Mutating a minibinder against 7-alpha-hydroxysteroid dehydrogenase

The target was 7-alpha-hydroxysteroid dehydrogenase from Nectriaceae.

Target sequence: MGLDDLQTGSNGAAGGFFNFGQKTVPLLLDSVASSPSPPTLILTGATASLKASSQFSSFAAGRFAMRALGQSLAREFGPKGVHVAHAVIDGLINTPASRAWNSGGKPDSKISPESIAETYWYLHTQHRSAFTQEIDIRPYSESF

Starting binder sequence: MEVEVDEDDPERKARKYLAKLFADGEDVYVAFYPKPDGRFKLWVERVTDGDSYPSVVVLRKKED

However plausible they may look, the structures and binding effects described here were all computed, and none was measured.

1. Our calculations indicated that Val28→Ile, in the binder's second strand, favored complex formation. Both residues made a backbone hydrogen bond to target Thr44, and a new one appeared between binder Pro34 and target Ser35. Isoleucine keeps the β-branching that suits a strand, but the local contacts did not explain the gain. This design became the baseline, the best so far and the parent of the next step.

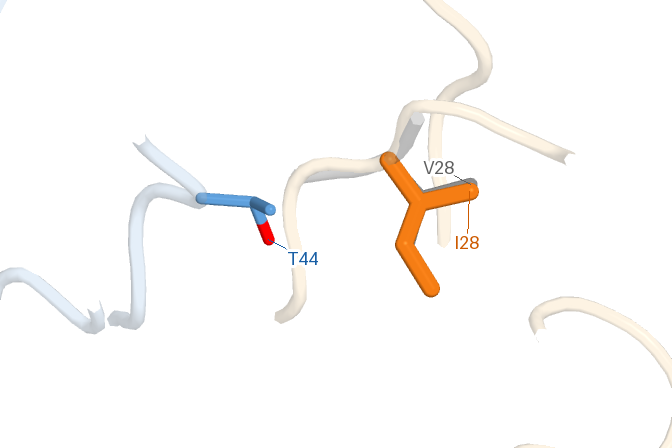
Val28→Ile beside target Thr44, with the old side chain in gray, the new one in orange and the target in blue. The close-ups each come from a single predicted structure, whose polar contacts are dashed; the description keeps to bonds found in a majority of the models.

2. Tyr29→Leu versus the baseline: stronger predicted binding. In the second strand, tyrosine had hydrogen-bonded to the backbone of target Ala13 and touched Gly16, Phe17, Phe20, Leu43 and Met66. Leucine kept only Phe17, Phe20 and Leu43, while binder Val47 reached target Ala13. A compact nonpolar side chain probably fitted this hydrophobic patch better, despite touching less of it. The mutation was carried forward.

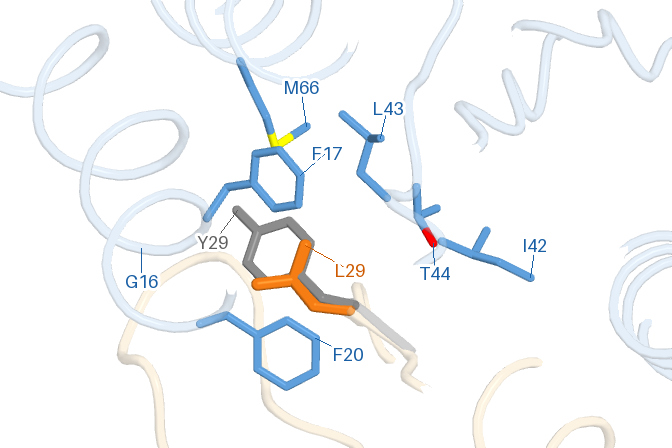
Tyr29→Leu among target Gly16, Phe17, Phe20, Leu43 and Met66.

3. It seemed that Glu11→Lys left predicted affinity lower. From the binder's helix, glutamate had both rested against target Trp121 and hydrogen-bonded to it. Lysine stayed in contact but lost the bond, presumably because its amine cannot accept one from the indole NH. Glu11 was retained.

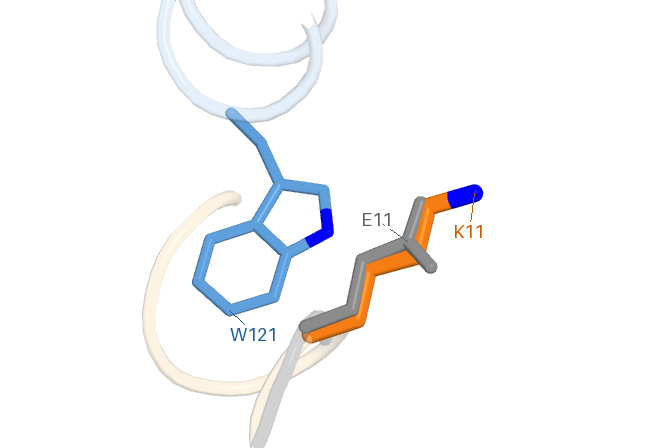
Glu11→Lys next to target Trp121.

4. The Phe22→Ile mutation seemed to hurt modelled binding. The ring had extended from the binder's helix to target Ile89, Pro113, Ile116 and Tyr120. Isoleucine exchanged Ile89 and Tyr120 for Ile93 and Ala117, suggesting that hydrophobicity could not substitute for the ring's reach and shape. The baseline stood.

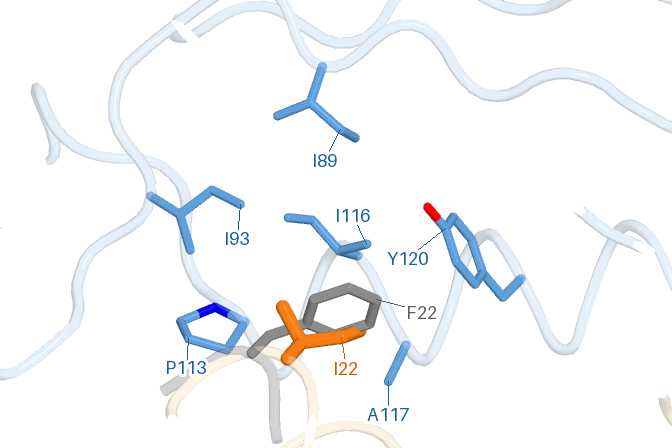
Phe22→Ile with target Ile89, Ile93, Pro113, Ile116, Ala117 and Tyr120.

5. Our calculations indicated that Ala31→Leu strongly disfavored complex formation. This second-strand alanine lay against target Phe20 and Thr24. Leucine also reached Leu28, but binder Phe22 lost target Ile89 and binder Trp43 lost target Leu27. The extra bulk may have wedged the surfaces apart, and the mutation was dropped.

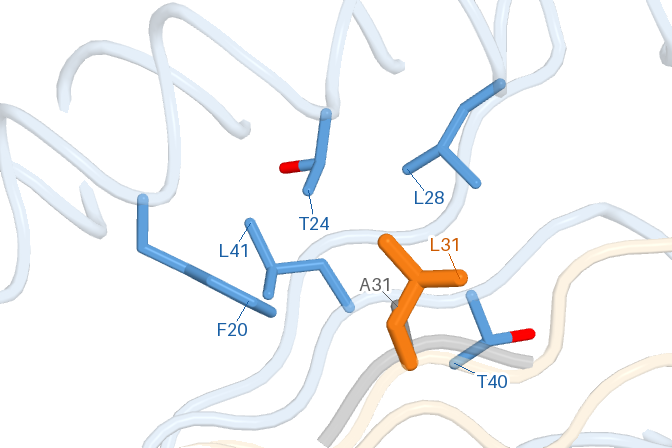
Ala31→Leu facing target Phe20, Thr24 and Leu28.

6. Phe22→Gly with Pro34→Phe versus the baseline: far weaker predicted binding. Glycine gave up the ring's hydrophobic contacts and only grazed target Ile93; it also tends to destabilize helices. In the second strand, Phe34 kept target Ser35 but traded target Pro39 for target Pro36. Step 4 made the missing ring a likely contributor, although the effects could not be separated. Neither mutation was kept.

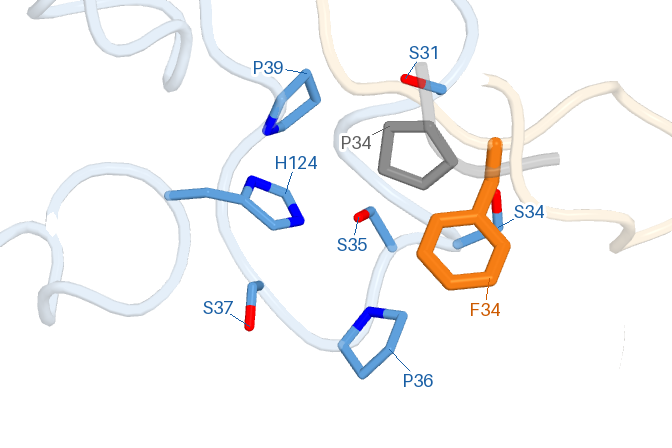
Pro34→Phe near target Ser35, Pro36 and Pro39.

7. It appeared that Leu29→Ile left computed affinity lower. Isoleucine still met target Phe17 and Phe20 but no longer reached Leu43. Together with step 2, this suggested a site sensitive to shape, where leucine spanned the patch without tyrosine's bulk or hydroxyl. Leu29 stayed.

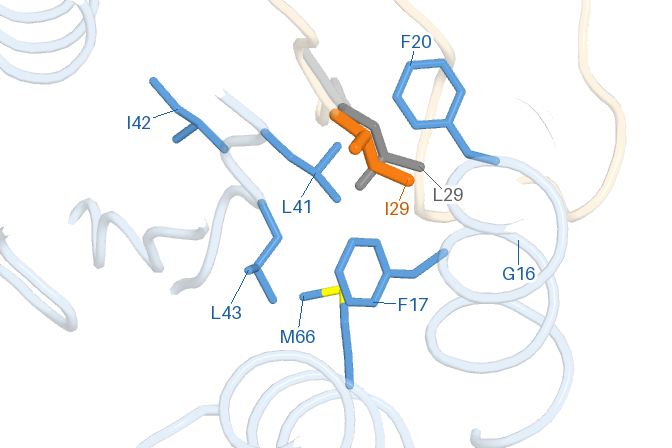
Leu29→Ile beside target Phe17, Phe20 and Leu43.

8. The Trp43→Ala mutation seemed to hurt predicted binding. From the binder's third strand, tryptophan had covered Phe20, Lys23, Thr24 and Leu27 along a target helix. Alanine touched only Phe20 and probably buried much less of that surface. Tryptophan was retained.

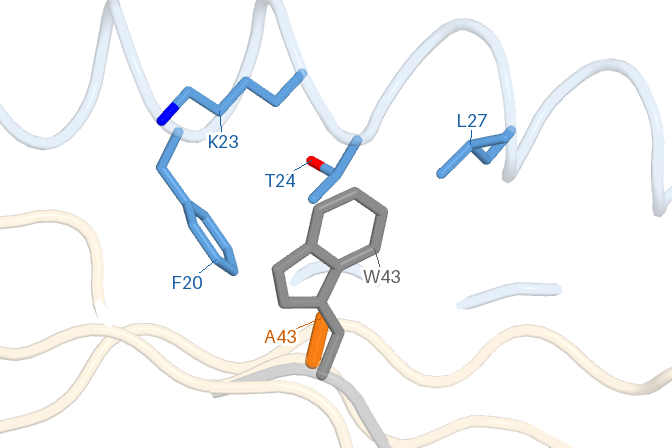
Trp43→Ala opposite target Phe20, Lys23, Thr24 and Leu27.

9. Our calculations indicated that Glu45→Gln disfavored complex formation. This third-strand residue kept its contact with target Phe20, but its salt bridge to Lys23 gave way to a hydrogen bond with the backbone of Gly16. Since the two side chains are similar in size, the lost charge was the likeliest cause. The baseline was unchanged.

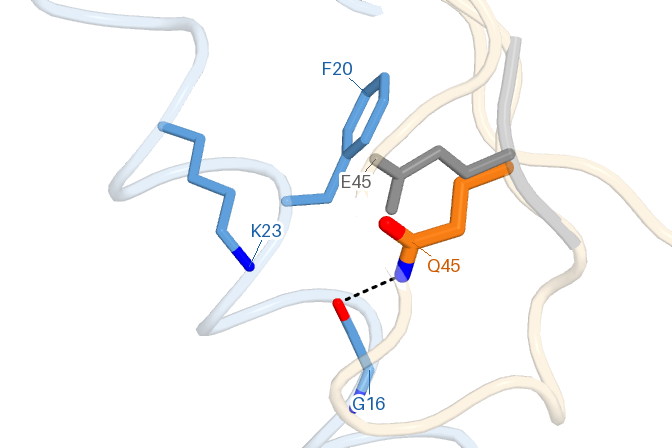
Glu45→Gln with target Gly16, Phe20 and Lys23.

10. Binder Pro36→Val versus the baseline: much weaker modelled binding. The loop proline had only brushed target Ser34, and valine made no lasting contact. Nearby, binder Tyr33 lost target Ser31, and binder Pro34 moved from target Pro39 to target Pro36. Proline's rigidity may have held the end of the strand in place, and it was kept.

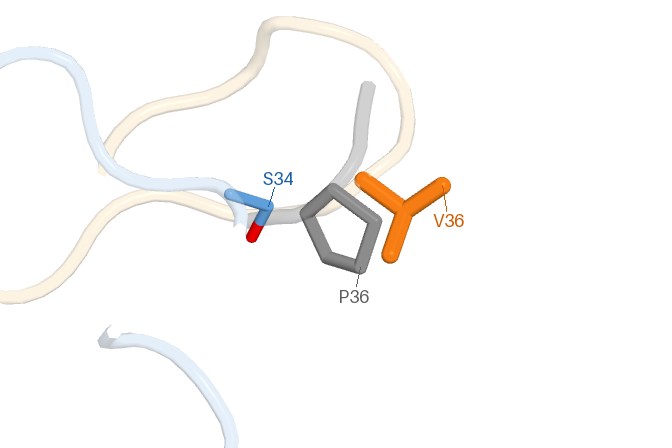
Binder Pro36→Val near target Ser34.

11. It seemed that Ala31→Pro left predicted affinity far lower. The position lost its contacts with target Phe20 and Thr24, and the binder shifted, loosening its helix from target Ile89, Ala117 and Glu118. Proline lacks a backbone NH and probably distorted the strand. With step 5, this pointed to a need for a small residue with an ordinary backbone, and Ala31 remained.

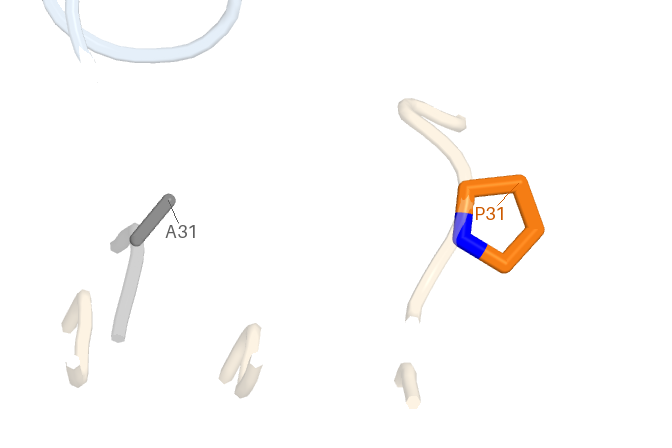
Ala31→Pro, with the old binder laid onto the new pose.

12. Combining Gly25→Ala and Phe32→Tyr seemed to hurt computed binding greatly. Loop residue 25 went from skimming target Thr95 to skimming Ile93. In the second strand, Tyr32 preserved the backbone pairing with target Thr40 and the contacts with Thr40, Ile42, Tyr120, Trp121 and His124, although the binder's helix lost some of its own. A strained loop or a buried hydroxyl could have been responsible, but the contacts did not settle this. Both mutations were discarded.

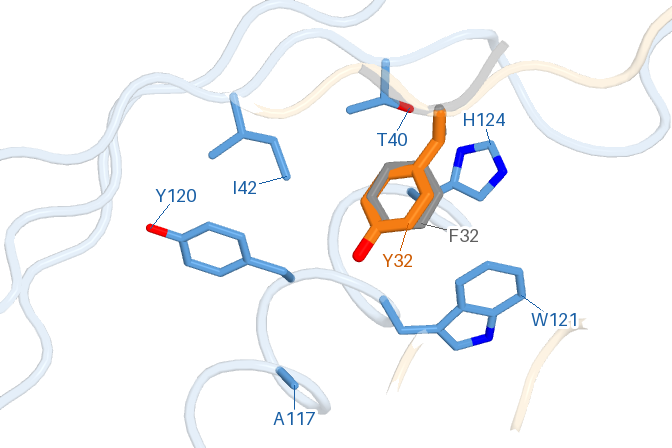
Phe32→Tyr among target Thr40, Ile42, Tyr120, Trp121 and His124.

13. Our calculations indicated that Phe32→Ile with Val47→Arg disfavored complex formation. Ile32 held the backbone bond to target Thr40 and still touched Trp121 and His124, but no longer lay against Thr40, Ile42 or Tyr120. In a binder loop, Arg47 lost valine's contact with target Ala13. Either loss of packing could have mattered, and neither mutation was adopted.

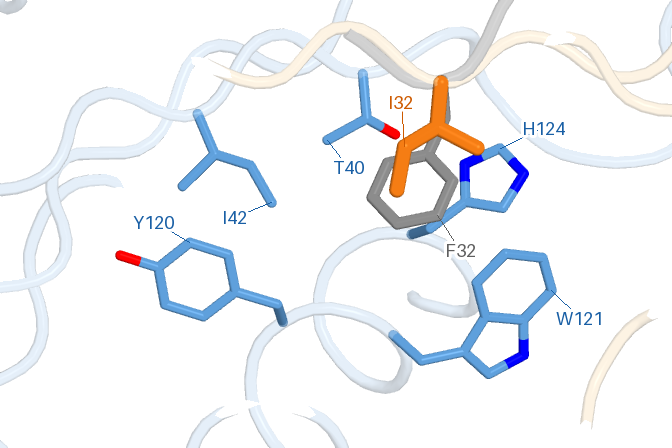
Phe32→Ile with target Thr40, Ile42, Tyr120, Trp121 and His124.

14. Val30→Ile with Phe32→Gln versus the baseline: far weaker predicted binding. Binder Val30 and Phe32 had paired with the backbones of target Ile42 and Thr40, respectively, and both had touched target Tyr120. The variant could not be placed reliably on the target, so its contacts were unknown. A polar amide in a largely nonpolar site was a plausible cause, though it was not tested alone. The baseline stood.

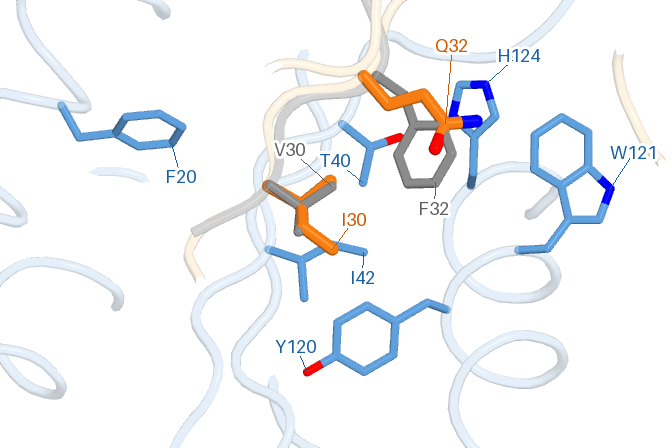
Val30→Ile and Phe32→Gln with target Thr40, Ile42, Tyr120 and Trp121.

15. It appeared that Asp27→Glu left modelled affinity lower. Both acids formed a salt bridge from the second strand to target Arg63, and glutamate added a contact with target Thr44. The contacts therefore did not explain the result, although a longer side chain may cost more to immobilize. Asp27 was kept.

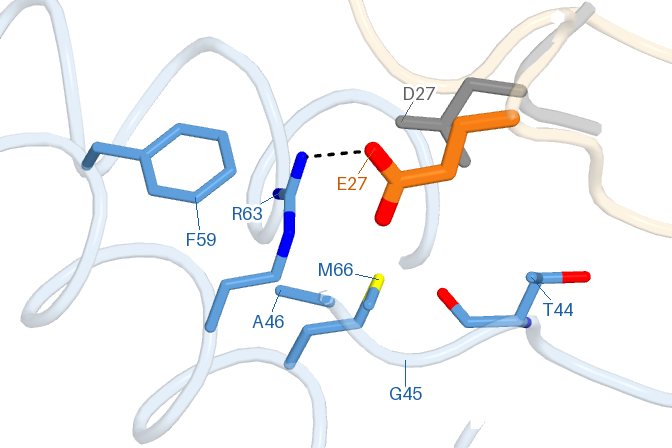
Asp27→Glu beside target Thr44 and Arg63.

16. Combining Phe40→Leu and Tyr53→Phe seemed to help predicted binding. In the baseline, Phe40 of the third strand touched only target Trp121, whereas leucine met both Trp121 and His124. Binder loop residue 53 made no persistent target contact in either form. Leucine may have fitted better, but an indirect effect of Phe53 could not be excluded. Both mutations entered the baseline.

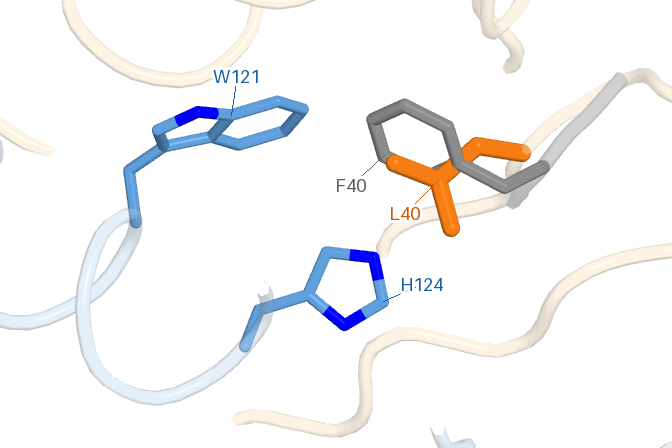
Phe40→Leu next to target Trp121 and His124.

17. Our calculations indicated that Pro34→Thr disfavored complex formation. Proline had made a backbone hydrogen bond to target Ser31 and nestled against Ser35 and Pro39. Threonine kept only Ser35, and binder Phe32 lost target Tyr120. Both replacements tried here lost target Pro39, suggesting that the proline ring helped seat this end of the strand. The mutation was dropped.

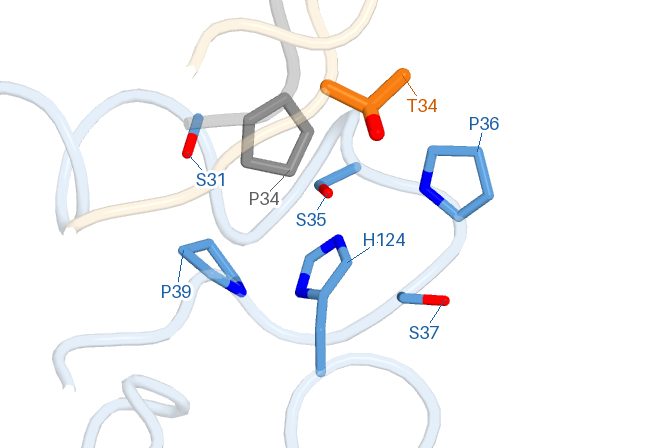
Pro34→Thr near target Ser31, Ser35 and Pro39.

18. Gly50→Pro versus the baseline: weaker predicted binding. Neither residue had a stable contact with the target, so the interface offered no explanation. Proline may have restricted a binder loop that needed glycine's freedom. Gly50 was retained.

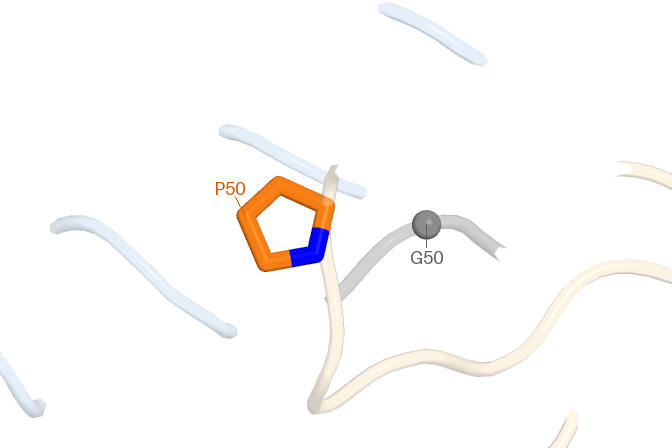
Gly50→Pro, with no target residue close enough to be drawn.

The best design came from step 16 and carried Val28→Ile, Tyr29→Leu, Phe40→Leu and Tyr53→Phe. It was predicted to be far better than the starting binder, and its interface was modelled with confidence.

Final binder sequence: MEVEVDEDDPERKARKYLAKLFADGEDILVAFYPKPDGRLKLWVERVTDGDSFPSVVVLRKKED

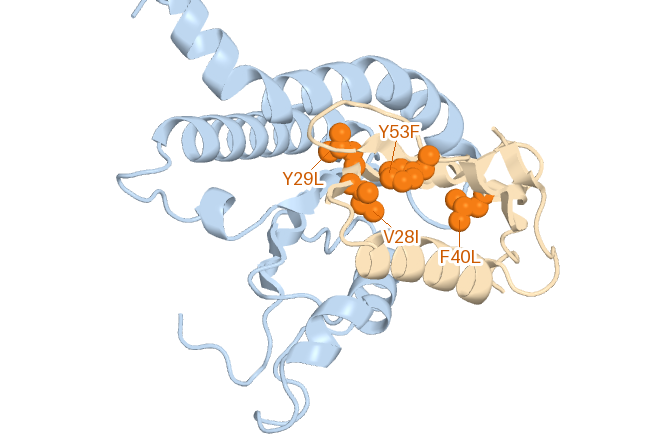
The final complex, with the target in pale blue, the binder in pale orange and the side chains that differ from the start as orange spheres.

For this target, the predictions favored a binder strand whose residues 28, 30 and 32 paired with the backbone of target Thr44, Ile42 and Thr40. Along that strand they preferred aspartate at 27 opposite target Arg63, isoleucine at 28, leucine at 29, a small alanine at 31, phenylalanine at 32 and proline at 34. On the flanks they favored the aromatic rings of binder Phe22 and Trp43, and glutamates at 11 and 45 facing target Trp121 and Lys23. Binder Leu40 and Phe53 were supported only as a pair.

The predictions argued against bulk or proline at binder position 31, trimming the rings at 22 and 43, removing the acids at 11 and 45, replacing the prolines at 34 and 36, and adding one at 50. Every variant that replaced Phe32 also fared worse, though always alongside another mutation. Overall, a close match of shape seemed to count for more than touching additional target residues.